Biochemist: An arginine on a helix marks this site on TsaE, a tRNA threonylcarbamoyladenosine biosynthesis protein from a Xanthomonadales bacterium.

The target sequence is: MTKDISTLLQLEDFAKDLSSRLQPGDVVFLKGDLGAGKTTFTQFLIKSLGYDKRVKSPTYAIYETYNLDKATVYHIDLYRIGNQEEIYYLGIDDIFNGENIVIIEWPERGNSVLPEPSMIITFELLKNKKRIVNLHIT

The starting 67-residue minibinder is: SKEERKKELKKEIAELDKIIDELNAQLAIVKEKIAKNDSPELEKRLRELYEERKKVRRAIYRVWIQL

The two are predicted to dock like this:
Amino acid sequence: MTKDISTLLQLEDFAKDLSSRLQPGDVVFLKGDLGAGKTTFTQFLIKSLGYDKRVKSPTYAIYETYNLDKATVYHIDLYRIGNQEEIYYLGIDDIFNGENIVIIEWPERGNSVLPEPSMIITFELLKNKKRIVNLHIT
Amino acid sequence: SKEERKKELKKEIAELDKIIDELNAQLAIVKEKIAKNDSPELEKRLRELYEERKKVRRAIYRVWIQL
Repeated sequence: MTKDISTLLQLEDFAKDLSSRLQPGDVVFLKGDLGAGKTTFTQFLIKSLGYDKRVKSPTYAIYETYNLDKATVYHIDLYRIGNQEEIYYLGIDDIFNGENIVIIEWPERGNSVLPEPSMIITFELLKNKKRIVNLHIT
Repeated sequence: SKEERKKELKKEIAELDKIIDELNAQLAIVKEKIAKNDSPELEKRLRELYEERKKVRRAIYRVWIQL
């Protein structure tokens, strides 16, 4: 399924729609190039899940956590990870424990280590500055 | 009609959500038993319930993206 997210309102509306379905234990992979909208989408998503403070990008810290009423949310960014073994040191069993919501940018960096996701969302920036997402369920 | 199809998809999600509720109830029971006296059999049951819940949630998302 493909959705237009060229405006911030469209991106926010998509994030609100997903947040109404997310449940403890869900794993969401976010694919796409830099600047395609992954981090902005995640900020909208975490706020829609009930976080009322400023959402930080985890790119340099690898991950951030948000303790919300429904679940603890992990926002993981693997862009800067040096090798896949570094993912084990994050505490995989604690993160992917069946109760957390886990949102992962650049999941390709962890192919052999990450669990199977609930959903894959691929962000694309098109020529005419249009932006789309493609939703895939394995 | 398009509205009739949406109603059927939402009904399918509601039925799958009931299965999730049952699985979550079973998970709660198993977790309570593990907290009192863990065993390999209880740990295996926990993993099976989580895997079943994953499958049902993916089925929900396959329907949800058609809305």

Structural biologist: That is the target's Arg21, and the binder lies across it and the neighbouring loops and strands, mainly using its second helix. Every structure and outcome here is computed, not measured.

Biochemist: What does Y50K/R58Y/R62Y do to the starting binder?

Structural biologist: Predicted binding is much weaker. Tyr50 originally hydrogen-bonds to the target's Glu99, while both arginines lie against its Ile137. The variant has no reliable pose, so its contacts are unknown.

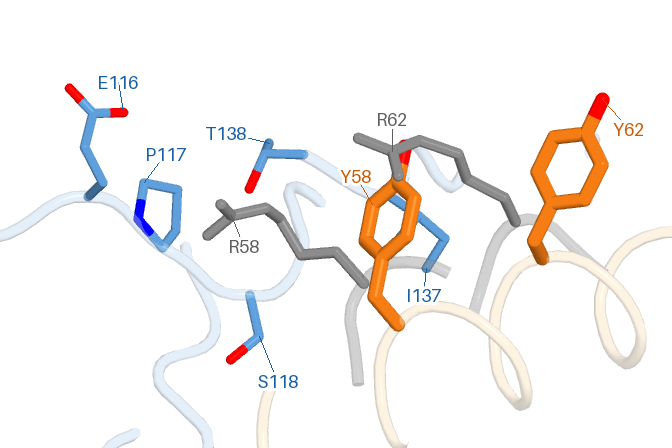
R58Y and R62Y near target Glu116, Ile137 and Thr138, with old side chains gray, new ones orange and target residues blue. In every panel, a dashed line is a polar contact in that particular model; a bond that most other predictions lack is treated as absent in the text.

Biochemist: And R58L/Y61L?

Structural biologist: It ranks far lower. Tyr61 spans the target's Arg21, Asp26, Ser118, Met119 and Ile137, whereas leucine reaches only the last two and cannot hydrogen-bond. Leu58 shifts from the target's Ile137 to Ser118. Losing the broad ring plausibly costs most.

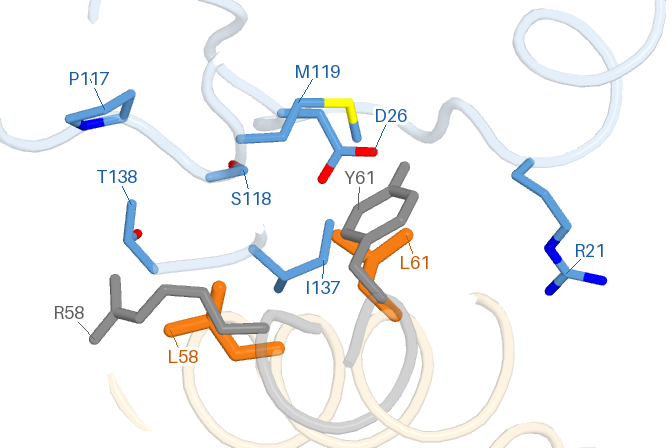
Y61L and R58L beside target Arg21, Asp26, Ser118, Met119 and Ile137.

Biochemist: How does Y50D/R53K compare with the start?

Structural biologist: It is expected to hurt badly. Tyr50 and Arg53 normally both engage the target's Gly98. The new placement is uncertain, but aspartate may be repelled by the target's Glu99, and lysine offers fewer hydrogen-bond donors than arginine.

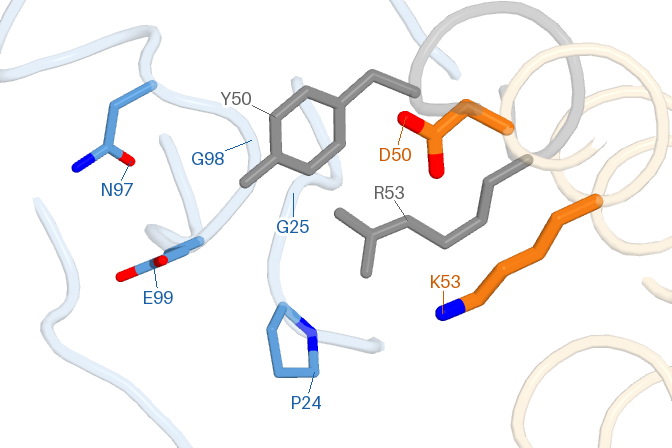
Y50D and R53K near target Gly98 and Glu99.

Biochemist: What about Y50D/R57K/I65E?

Structural biologist: Predicted affinity decreases sharply, and no dependable pose emerges. Besides removing Tyr50, this alters Arg57, which pairs with the target's Asp26, and puts a charge where Ile65 meets the target's hydrophobic Met1 and Leu135. Any of these could be responsible.

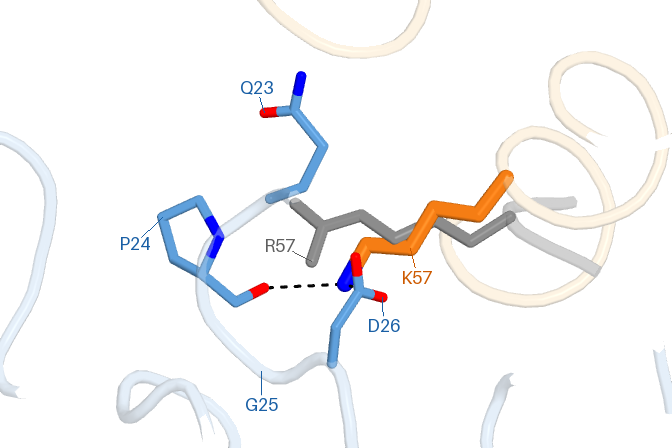
R57K beside target Gln23, Pro24 and Asp26.

Biochemist: What happens with I13E/K31N/I65N?

Structural biologist: Predicted binding is stronger, making this the running best. Asn65 still rests against the target's Met1 and Leu135 and adds hydrogen bonds to their backbones. Asn31 gives up lysine's salt bridge to the target's Glu99, but Arg53 forms one. Glu13, like the isoleucine, only grazes the target's Arg21. The contributions cannot be separated.

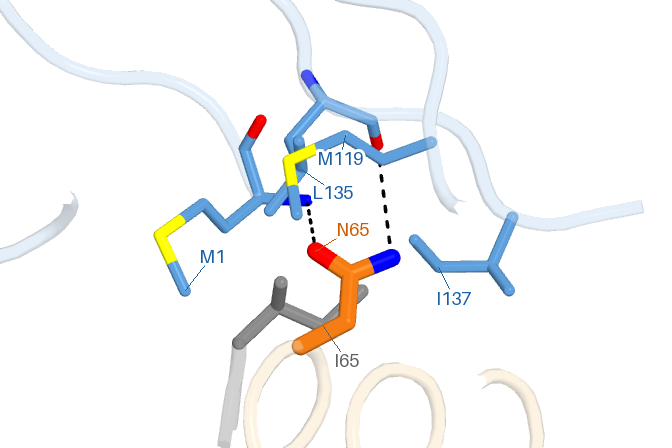
I65N among target Met1, Leu135 and Ile137.

Biochemist: Building on that, E13D/Y61A/R62V?

Structural biologist: This design ranks much lower and cannot be placed with confidence. Alanine probably leaves a gap where the ring sits, and valine's side chain cannot reproduce Arg62's hydrogen bond to the target's Thr138 backbone.

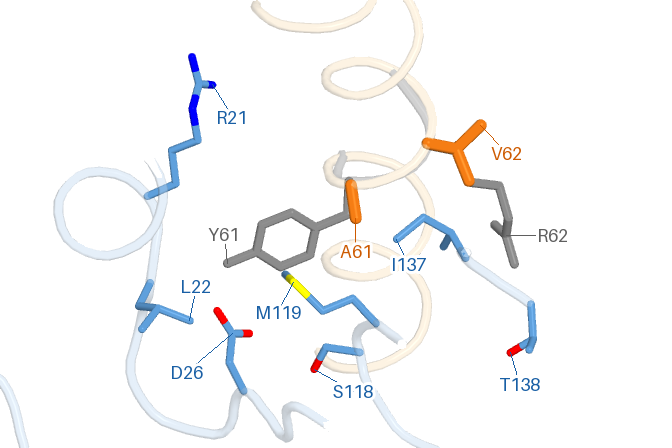
Y61A and R62V, overlaid on the earlier pose, near target Asp26, Met119 and Thr138.

Biochemist: How does K54V/R57E fare?

Structural biologist: Predicted affinity decreases greatly. Lys54 hardly reaches the target, but Arg57 bonds to its Asp26 and its Arg21 backbone. The variant's pose is unresolved, though a glutamate facing that aspartate would likely be repelled.

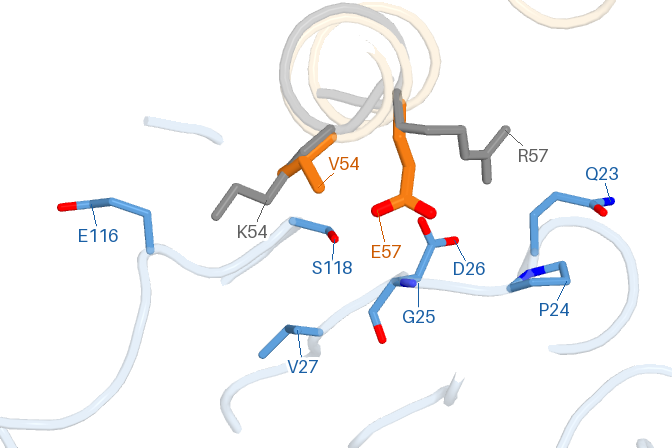
R57E and K54V, overlaid on the earlier pose, near target Asp26 and Glu116.

Biochemist: And R53K/R57A/Y61H?

Structural biologist: Together they are expected to hurt considerably. No trustworthy pose results. Both Arg57 and Tyr61 bond to the target's Asp26 in the running best, so shrinking them may leave it unpartnered, while Lys53 may imitate arginine poorly.

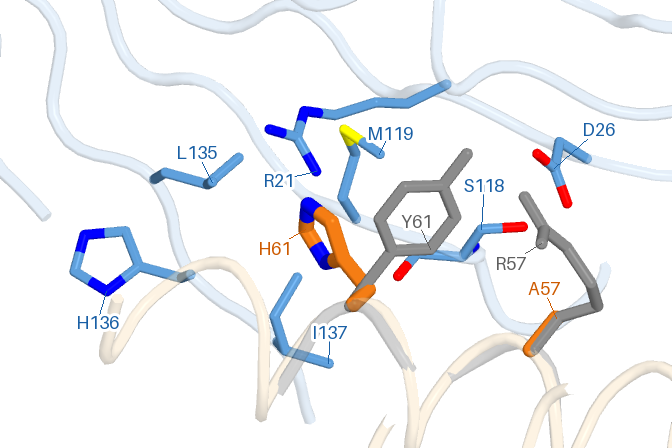
Y61H and R57A, overlaid on the earlier pose, near target Arg21, Asp26 and Met119.

Biochemist: What comes of Y50T/W64Y/N65W?

Structural biologist: Much weaker predicted binding, with the docking left uncertain. Trp64 covers a broad target patch including Phe14, Leu18 and Arg21. Tyrosine would cover less, tryptophan could crowd position 65, and Thr50 may fall short of the target's Glu99.

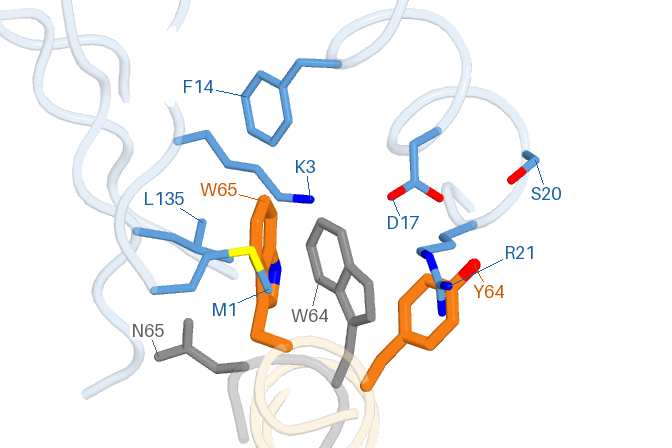
W64Y and N65W, overlaid on the earlier pose, near target Met1, Phe14, Arg21 and Leu135.

Biochemist: What about K54H/R58K/N65I?

Structural biologist: Predicted affinity increases, and all three carry forward. His54 hydrogen-bonds to the target's Glu116 backbone and leans on its Ser118. Where Arg58 only lies against that serine, Lys58 adds a salt bridge to the target's Glu116, packing on Ile137 and hydrogen bonds to Thr138. These new links probably outweigh the backbone bonds lost with Asn65.

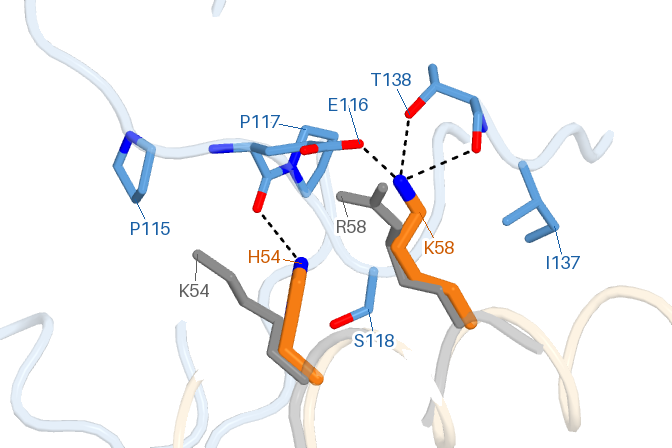
R58K and K54H beside target Glu116, Ser118, Ile137 and Thr138.

Biochemist: From there, Y50R/R53D/R62N?

Structural biologist: It ranks well below the running best, without a credible pose. Arg53 holds the target's Glu99 and the backbones of Pro24 and Gly98, so aspartate would turn attraction into repulsion. Tyr50's ring and Arg62's reach disappear too.

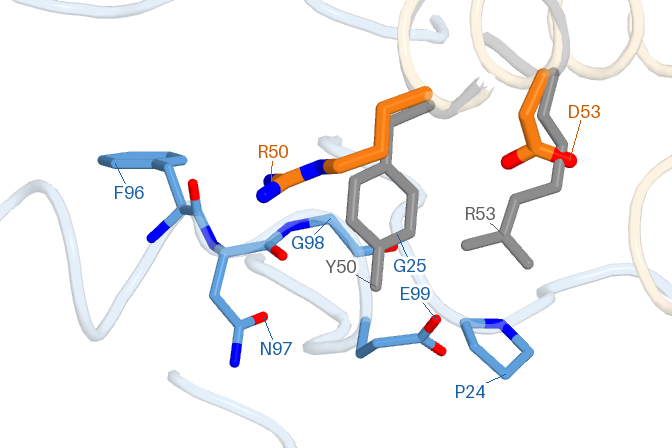
R53D and Y50R, overlaid on the earlier pose, near target Pro24, Gly98 and Glu99.

Biochemist: How about N31K/Y61F?

Structural biologist: The pair is expected to help and becomes the running best. Lys31 restores its salt bridge to the target's Glu99. Phe61 loses the hydroxyl's bonds but stays against the target's Asp26, Ser118, Met119 and Ile137. The hydroxyl thus seems dispensable, although the gain could come from the lysine.

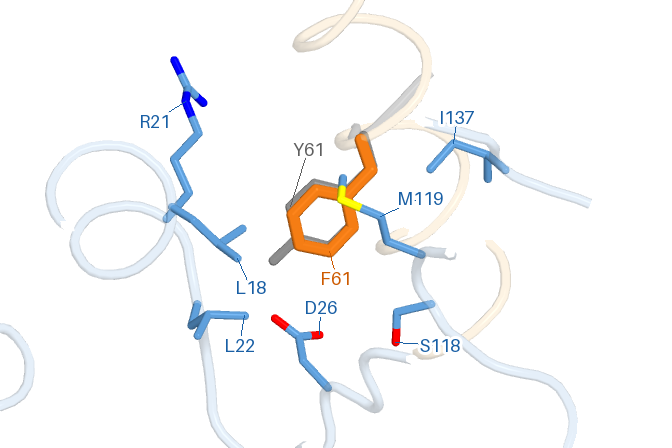
Y61F among target Asp26, Ser118, Met119 and Ile137.

Biochemist: What does R57V/R62L do?

Structural biologist: Predicted binding becomes far weaker. Valine still touches the target's Gln23 and leucine its Ile137, but the arginines' links to its Asp26, Arg21 and Thr138 vanish. His54 and Lys58 also lose hydrogen bonds. Nonpolar contact alone appears insufficient here.

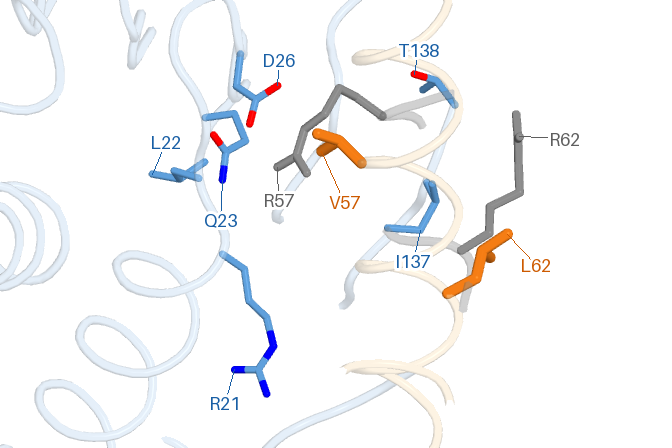
R57V and R62L near target Gln23, Asp26, Ile137 and Thr138.

Biochemist: And R57Q/I65M?

Structural biologist: Predicted affinity decreases substantially. Gln57 keeps the bond to the target's Arg21 backbone, but the salt bridge to its Asp26 becomes a neutral hydrogen bond. Met65 trades the target's Leu135 for Ile137, and His54 and Lys58 again lose bonds. Charge at 57 may matter, though methionine could share the blame.

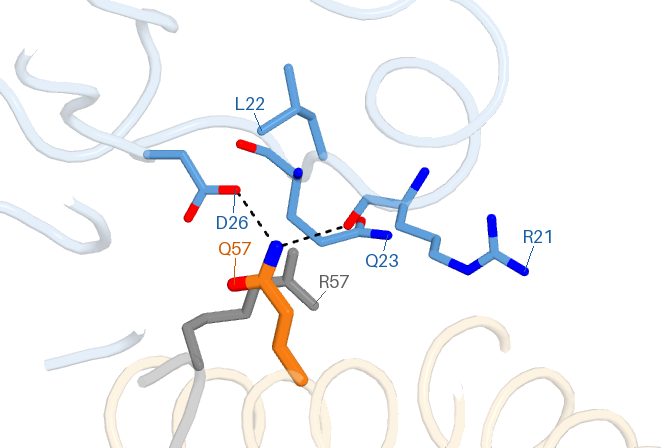
R57Q beside target Arg21, Gln23 and Asp26.

Biochemist: Where does E13D/R62E land?

Structural biologist: It ranks far lower. Glu13 by now forms a salt bridge with the target's Arg21, and aspartate preserves it. Glu62 still meets the target's Ile137 but loses the bond to Thr138. That residue ends the chain shown, so its carboxylate may repel glutamate.

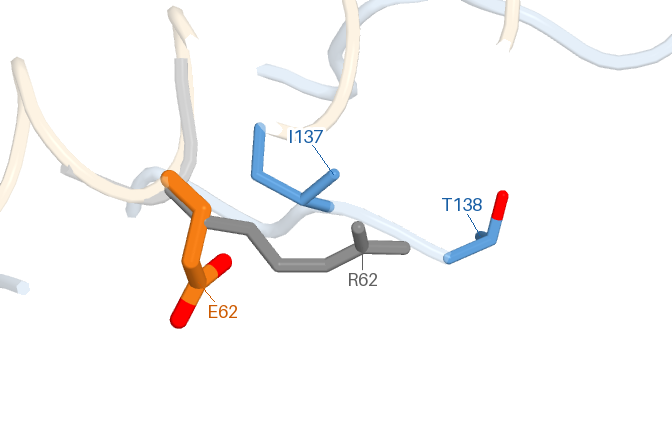
R62E next to target Ile137 and Thr138.

Biochemist: What about R53Q/R57L/K58R?

Structural biologist: They are expected to hurt severely, and the binder's position is unclear. Gln53 and Leu57 remove the charges that pair with the target's Glu99 and Asp26, while arginine may not reproduce Lys58's bonds.

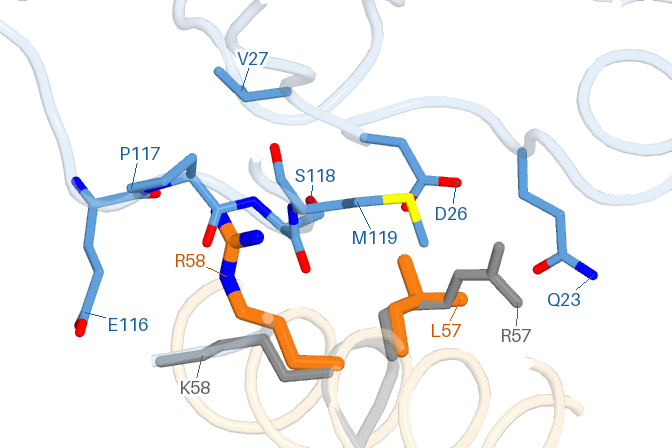
K58R and R57L, overlaid on the earlier pose, near target Asp26, Glu116 and Ser118.

Biochemist: Which design is best overall?

Structural biologist: The one produced by N31K/Y61F. It ranks far higher than the start, has a confidently predicted interface, and carries the net substitutions I13E/K54H/R58K/Y61F.

Its sequence is: SKEERKKELKKEEAELDKIIDELNAQLAIVKEKIAKNDSPELEKRLRELYEERHKVRKAIFRVWIQL

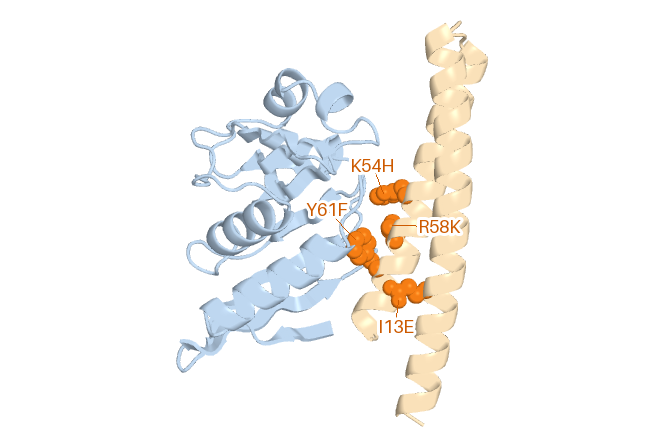
The final complex, with the target pale blue, the binder pale orange and side chains differing from the start as orange spheres.

Biochemist: So what does this target want from a binder?

Structural biologist: The predictions favor positive side chains along its acidic loops and chain end: Lys31 and Arg53 for the target's Glu99, Arg57 for Asp26, Lys58 for Glu116, and Arg62 for Thr138. Binder Tyr50 and His54 add hydrogen bonds, and Glu13 pairs with the target's Arg21.

They also favor large aromatics at binder positions 61 and 64, over the target's Met119 and Leu18, with isoleucine or asparagine at 65. Avoid acids at 50, 53, 57 and 62, and smaller side chains at 61. Every design replacing Tyr50, Arg53, Arg57 or Arg62 ranks far lower, although each contains several substitutions, so the importance of any one position remains an inference.